Side-chain substitutions in a nanobody against a bacterial NAD(P)-binding domain-containing protein

The starting design is a 121-residue nanobody (VHH), modelled with its CDR3 loop lying along a strand of the target, a bacterial NAD(P)-binding domain-containing protein.

Target sequence: MKIAVVAANGKAGKLITNEAVKRDYDVTAIVRHKNQTEASQVLQKDLYDLTAQDLKNFDIVVDAFGVWDPADMGLHESSLMHLADCLSATNTQLFVVGGGW

Starting nanobody: QVQLVESGGGSVQAGGSLRLSCAASGVTDGIDSMGWFRQAPGKQREFVAAIRWSDGTPYYADSVKGRFTITRDNAKNTMYLQMDSLKPEDTAVYYCNALVRISPGLYQLYWGQGTQVTVSS

A model of the two together, with the target as the first chain:
């Protein structure tokens, strides 16, 4: 089982990533800058630059970005819409960490 | 378990109208948002419209603005897509999706199986 965590350097992202490493999951941290998580596999890319090709081999993608970016609250322009589009033709499960809108 | 069922697809002449429905069942905690995507033969799946569940705020792809209207019936966990002024390029399989709360602070994206829309010239 291959897991990608988007925005892994954020508060929620670090917690999820480090727990997945602790449980021996095959986890990749997707971060904009230098990896601050315990994951040994890293993809350094901005969320909006991710492509379907980048994500095609993961079984699970966890979006830890949407909770902490109120500028993306609109679904048309949000991080969620970008990820959903990237995954739309795949069997990859998308989980989203979120607080209220 | 969450299931999404699309209905309302069919064949129509260009300039005509169709109304799609997507009913969500098995939702125990709540829906964050629902949306429509479509896939034409030989093309990648593309965004069509979405609706924020809390307040009904709609979002549309540029190619459908002014022709399509997304709405929801919160009590029935059902979303609708009214498609007017249909064009042959709107021909596709239309898929609904929903971002559903599965535990505090965590959501999962579910997809329906799709419904065919065919617009002939």
């Amino acid at each position: 089982m291959k897991i990608a965590v988007v925005a892994a350097n954020g508060k929620a992202g670090k917690l999820i990533t480090n727990e997945a490493v602790k449980r021996d999951y095959d986890v990749t941290a997707i971060v904009r800058h230098k990896n601050q998580t315990e994951a040994s596999q890293v993809l350094q890319k901005d969320l909006y630059d991710l492509t379907a090709q980048d994500l095609k081999n993961f079984d699970i993608v966890v979006d830890a970005f949407g909770v902490w970016d109120p500028a993306d609250m609109g679904l048309h322009e949000s991080s969620l819409m970008h990820l959903a589009d990237c995954l739309s033709a795949t069997n990859t499960q998308l989980f989203v960490v979120g607080g209220g809108w | 378990q969450v299931q999404l069922v699309e209905s309302g697809g069919g064949s129509v002449q260009a300039g005509g109208s169709l109304r799609l429905s997507c009913a969500a069942s098995g939702v125990t905690d709540g829906i964050d948002s629902m949306g429509w995507f479509r896939q034409a033969p030989g093309k990648q799946r593309e965004f069509v419209a979405a609706i924020r569940w809390s307040d009904g705020t709609p979002y549309y792809a540029d190619s459908v603005k002014g022709r399509f209207t997304i709405t929801r019936d919160n009590a029935k966990n059902t979303m609708y897509l009214q498609m007017d002024s249909l064009k042959p390029e709107d021909t596709a399989v239309y898929y609904c999706n929903a971002l559903v709360r599965i535990s505090p602070g965590l959501y999962q994206l579910y997809w329906g199986q799709g419904t065919q829309v065919t617009v002939s010239s």

All structures and binding outcomes described here come from computation, not from measurement. Numbering is sequential along each chain and follows no antibody scheme.

In CDR3, the backbones of G105 and Y107 hydrogen-bond to those of target G98 and V96, respectively. Binder I102, L106 and Q108 gather around target F95, while binder L99 touches target L80 and V96, and binder L109 touches target A84 and L94. Elsewhere, D32 in CDR1 rests against target W101, and framework F37 against target M81. Each mutant is made from, and compared with, the best nanobody so far, called the parent sequence.

1. In silico, D32→E/L106→Q should lower affinity for the target. The mutant cannot be placed reliably, so its contacts are unknown. Polar glutamine may suit target F95 less well than leucine does, but the longer acid at binder position 32 could also be responsible.

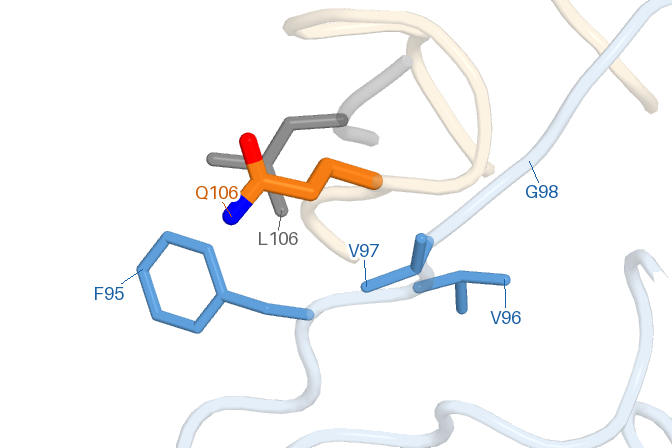
L106→Q is overlaid on the parent pose near target F95 and V97, with the old side chain gray, the new one orange and target residues blue. Throughout, dashed lines are the polar contacts of just the one model drawn; the text counts only contacts that most of the models share.

2. The D32→E/L99→G mutant shows poorer predicted binding, and its position on the target is uncertain. Glycine removes the side chain that meets target L80 and V96 and may loosen CDR3, although its effect cannot be separated from that of D32→E.

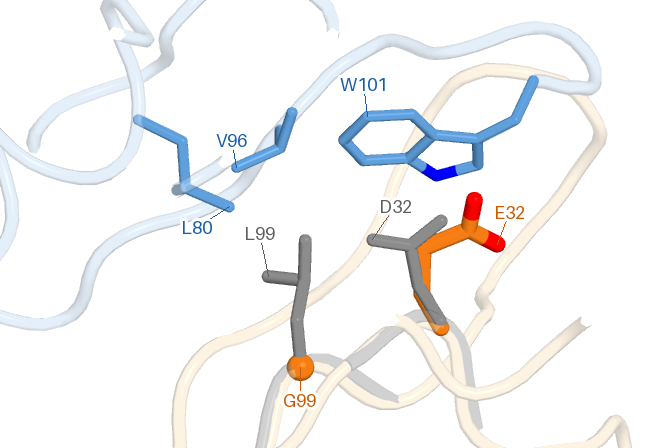
D32→E/L99→G is overlaid on the parent pose beside target L80, V96 and W101.

3. Placed in the parent sequence, Y59→I/L109→R shifts computed binding unfavorably. No dependable arrangement emerges. Y59 in CDR2 only grazes target M73, whereas binder L109 lies against nonpolar target A84 and L94, so the charge at 109 is the more plausible cause.

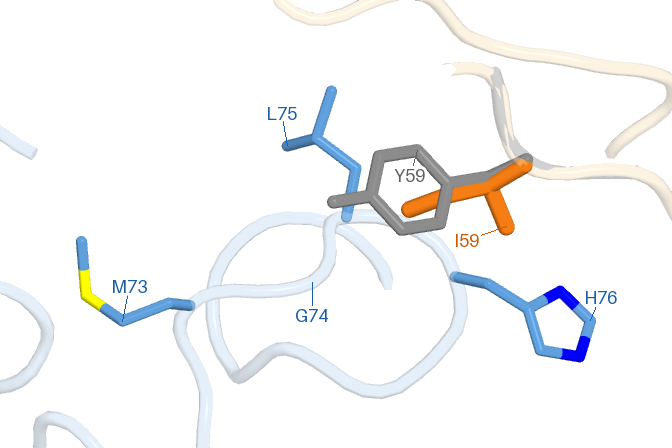
Y59→I is overlaid on the parent pose near target M73 through H76.

4. The modelled complex bearing L99→I/Y107→F is likely looser than that of the parent sequence. Both substitutions are conservative, yet the binding geometry becomes uncertain. Isoleucine's earlier branch may fit poorly against target L80 and V96, or the tyrosine hydroxyl may matter in a way the contacts do not reveal.

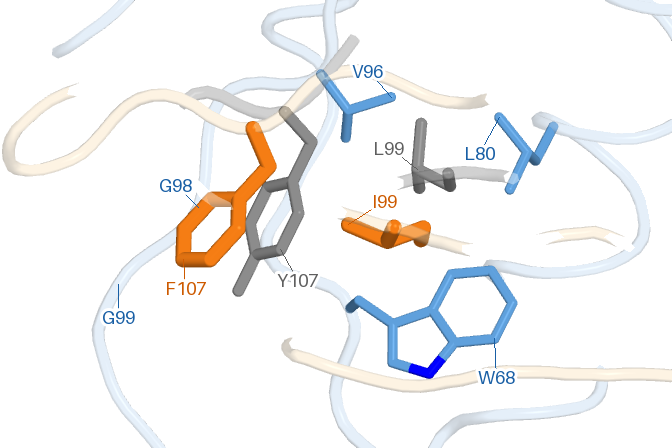
L99→I/Y107→F is shown with target W68, L80, V96 and G98.

5. In silico, S33→I/G105→E should raise affinity. In CDR1, serine has no stable partner, but isoleucine reaches target E77 on a helix. Binder E105 keeps the backbone bond to target G98, while binder D32 leaves target W101. The added helix packing may explain the gain, though neither substitution is tested alone. Both are carried forward.

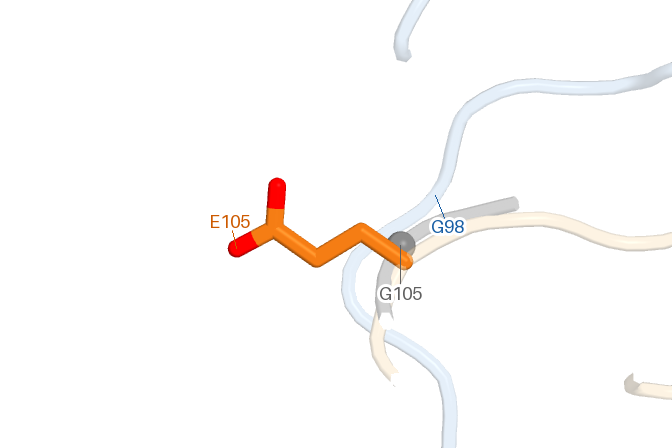
G105→E is shown beside target G98.

6. The R101→Y/L109→V mutant shows much poorer predicted binding and has no reliable placement. In the parent sequence, R101 lies against target W101, and L109 both packs against target L94 and bonds to its backbone. Shorter valine may underfill this site, but replacing the arginine could contribute too.

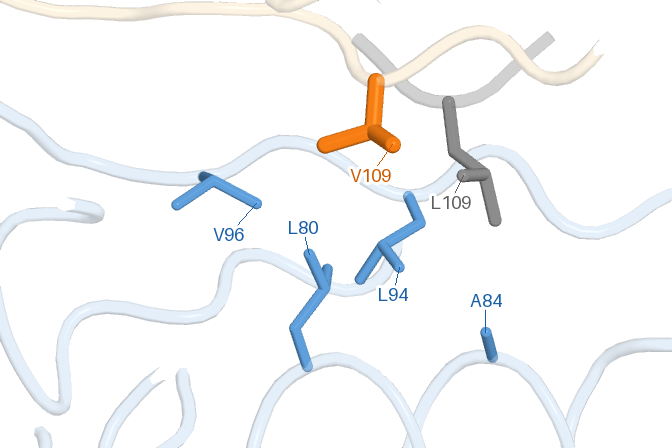
L109→V is shown among target L80, A84, L94 and V96.

7. Introducing D32→N into the parent sequence shifts modelled binding unfavorably. The aspartate now hydrogen-bonds to target H76, whereas asparagine holds no lasting contact. Because the two side chains are similar in size, the result suggests that the histidine prefers a charged carboxylate to a neutral amide.

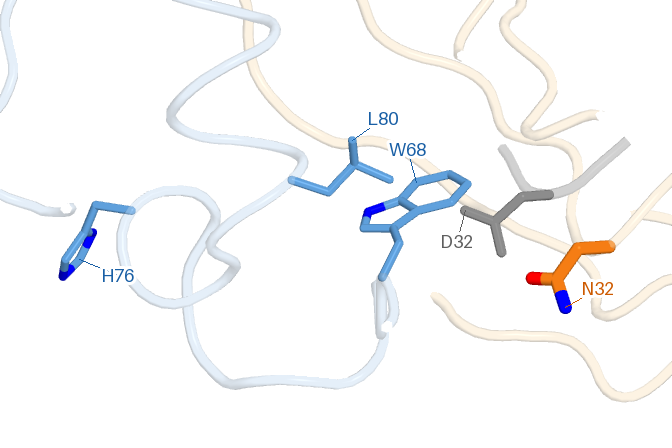
D32→N is shown with target W68, H76 and L80.

8. With D32→T, the computed complex is likely far looser than with the parent sequence. Its geometry is unresolved, but short, branched, uncharged threonine probably cannot reproduce the aspartate's bond to target H76.

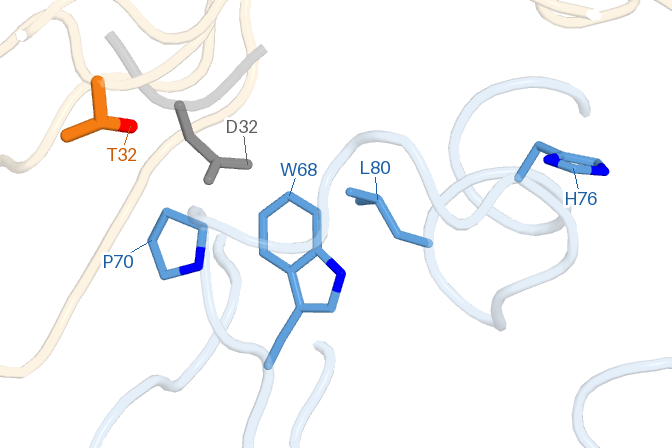
D32→T is shown near target W68, P70, H76 and L80.

9. In silico, D32→V should lower affinity. Valine's side chain cannot hydrogen-bond to target H76 and only brushes target W68 and P70. The nanobody shifts, bringing its I33, F47 and Y59 against target W68, G74 and A71, respectively. These new contacts apparently fail to compensate for the lost bond.

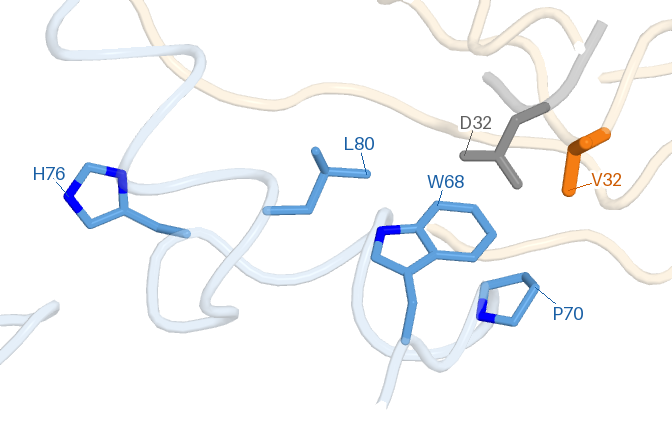
D32→V is shown with target W68, P70, H76 and L80.

10. The L99→F/L106→F mutant shows much better predicted binding. Binder F99 retains target L80 and V96 and adds M81 and L94, spanning helix and strand. Binder F106 keeps target V97 and exchanges F95 for I16 and W101. The larger rings probably fill these hydrophobic surfaces more completely. Binder I33 also gains target M81, and binder E105 gains packing and a backbone hydrogen bond with target W101, although binder Q108 loses a hydrogen bond to target Q93. This mutant becomes the parent sequence.

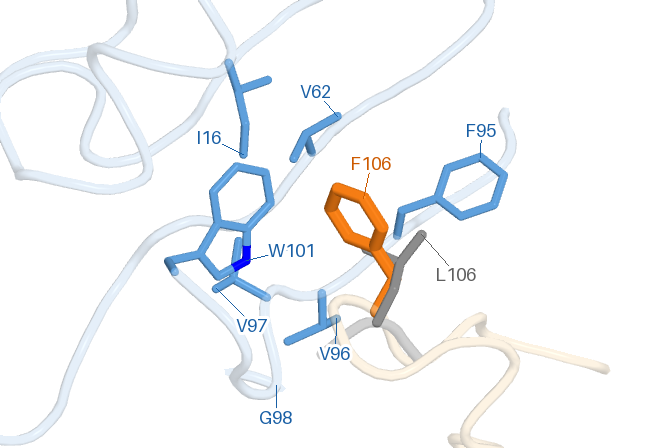
L106→F is shown among target I16, F95, V97 and W101.

11. Placed in this parent sequence, Y107→L shifts expected binding unfavorably. The backbone bond to target V96 survives, but side-chain packing moves from target G98 to V96. Binder D32 stops packing against target H76, and binder E105 loses its bond to target W101, suggesting that tyrosine helps seat the surrounding loops.

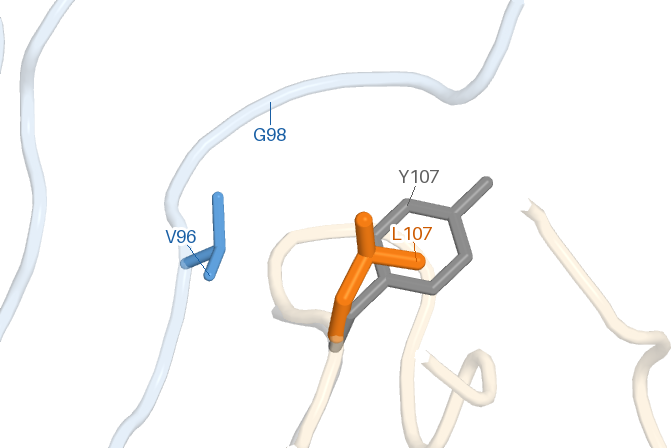
Y107→L is shown beside target V96 and G98.

12. The modelled complex bearing P104→F/F106→L is likely much looser than that of the parent sequence. Leucine returns to target F95 and V97, giving up I16 and W101. Binder P104 only skims target G98 through G100, and its replacement finds no stable partner. The same D32 packing and E105 bond are lost as in mutant 11. Removing the ring at 106 and losing proline's rigidity may both contribute.

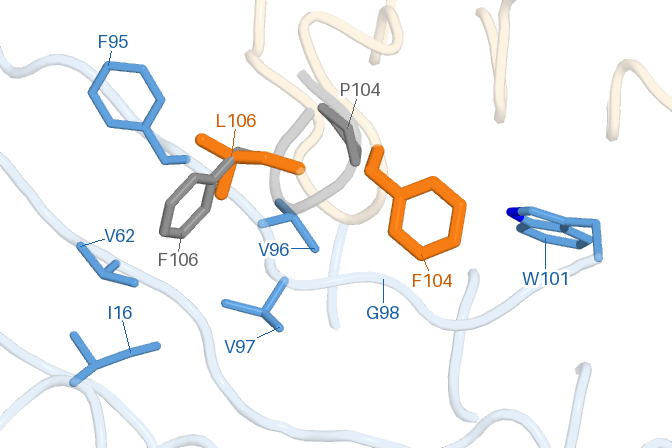
P104→F/F106→L is shown with target I16, F95, V97 and W101.

13. In silico, Y59→D/L109→P should sharply lower affinity. Proline, which lacks an amide hydrogen, still touches target L94 but loses the backbone bond to it and the contact with target A84. Binder residue 59 moves from target E77 to M73, perhaps through repulsion between acids. The nanobody shifts, parting its D32 from target H76 and moving its I33 from target E77 to W68 and P70. Either substitution could drive this rearrangement.

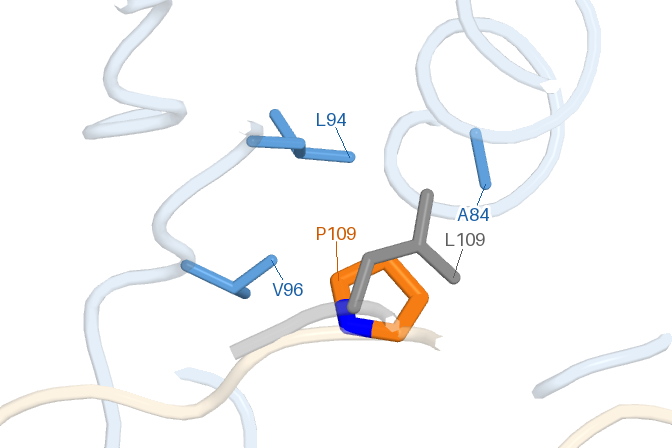
L109→P is shown beside target A84, L94 and V96.

14. The F99→L mutant shows poorer predicted binding. Leucine keeps target L80 and V96 but no longer reaches M81 or L94, and binder I33 also loses target M81. This reversion isolates one substitution from mutant 10 and shows that F99 contributes in its own right, probably through its broader nonpolar surface.

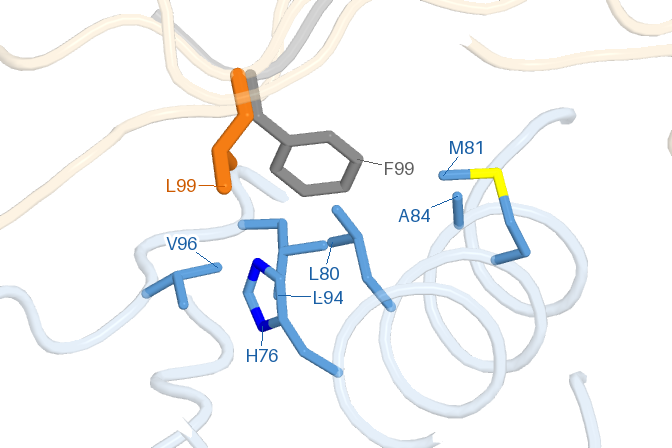
F99→L is shown among target L80, M81, L94 and V96.

15. Introducing I102→Q/Y107→V into the parent sequence causes a large unfavorable shift in computed binding. Glutamine abandons target F95, while valine, like leucine before it, keeps the backbone bond but packs against target V96 in place of G98. Binder E105 loses its hold on target W101, and binder D32 its packing against target H76. The penalty exceeds that of Y107→L, which may reflect the lost hydrophobic contact at 102, the smaller valine, or both.

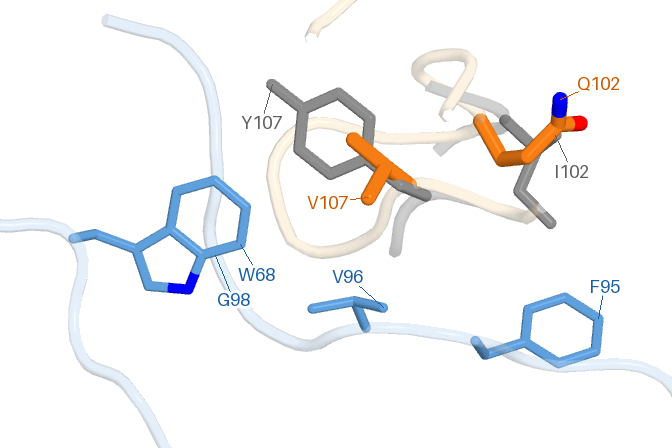
I102→Q/Y107→V is shown with target F95, V96 and G98.

16. With A50→H, the modelled complex is likely far tighter than with the parent sequence. Alanine at this CDR2 position touches only target M81, whereas histidine also reaches E77. Its polar ring plausibly suits a helix face that presents a methionine beside an acid. The gain comes despite binder Y59 leaving target E77 and binder F99 leaving target M81. The substitution joins the parent sequence.

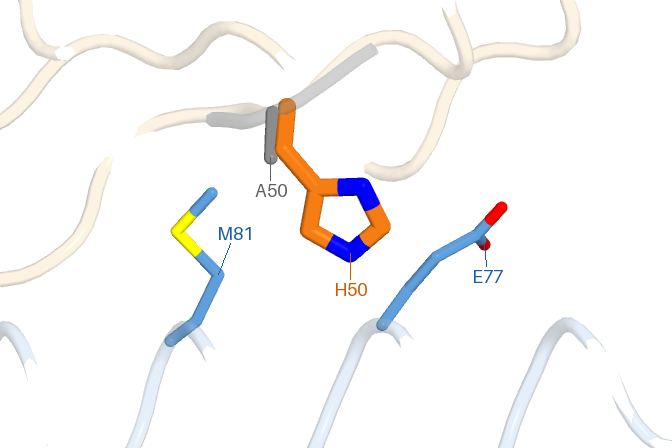
A50→H is shown beside target E77 and M81.

17. In silico, F106→R should greatly lower affinity. The mutant has no trustworthy placement. Phenylalanine sits among target I16, V97 and W101, and a flexible, charged arginine is probably a poor match for these nonpolar surroundings.

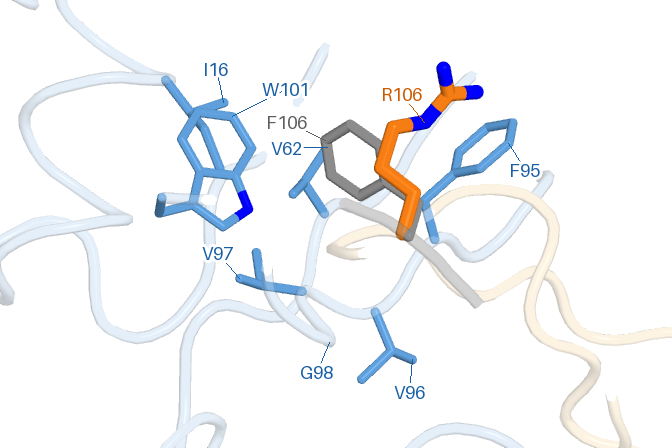
F106→R is overlaid on the parent pose among target I16, V97 and W101.

The best design overall is mutant 16, which carries S33→I/A50→H/L99→F/G105→E/L106→F. Its interface is modelled with confidence, and its predicted binding is far better than that of the starting design.

Final nanobody: QVQLVESGGGSVQAGGSLRLSCAASGVTDGIDIMGWFRQAPGKQREFVAHIRWSDGTPYYADSVKGRFTITRDNAKNTMYLQMDSLKPEDTAVYYCNAFVRISPEFYQLYWGQGTQVTVSS

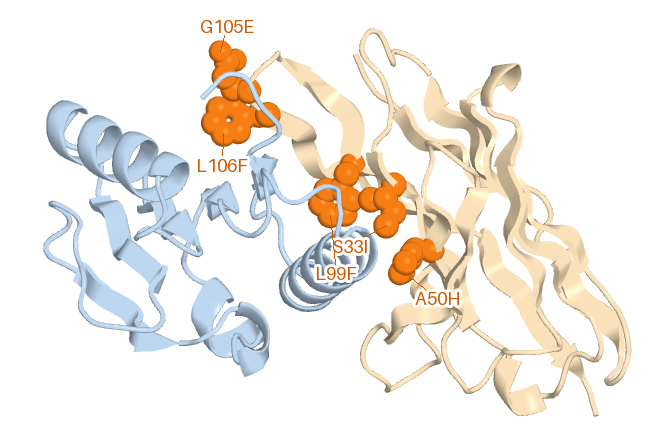
The whole final complex is shown with the target pale blue, the binder pale orange and the side chains that differ from the start as orange spheres.

Against this target, the predictions favor a CDR3 whose backbone at positions 105, 107 and 109 pairs with target G98, V96 and L94. Around that pairing they favor large hydrophobic side chains, with phenylalanine at binder position 99 between helix and strand, and phenylalanine at 106 against target I16, V97 and W101. Tyrosine is preferred at binder position 107. Binder I102, E105 and L109 also appear useful, although their evidence comes only from paired substitutions.

Along the target helix, the predictions favor aspartate at binder position 32 to bond with target H76, and histidine at 50, probably aided by isoleucine at 33, to cover target E77 and M81. Binder R52 forms a salt bridge with target E77, and framework F37, R45, F47 and W111 line the helix from target M81 to S88, though these binder positions remain untested. The changes to avoid are a neutral residue in place of D32, a smaller side chain at 99, an aliphatic one at 107, arginine at 106 and, probably, a proline that interrupts backbone pairing at 109.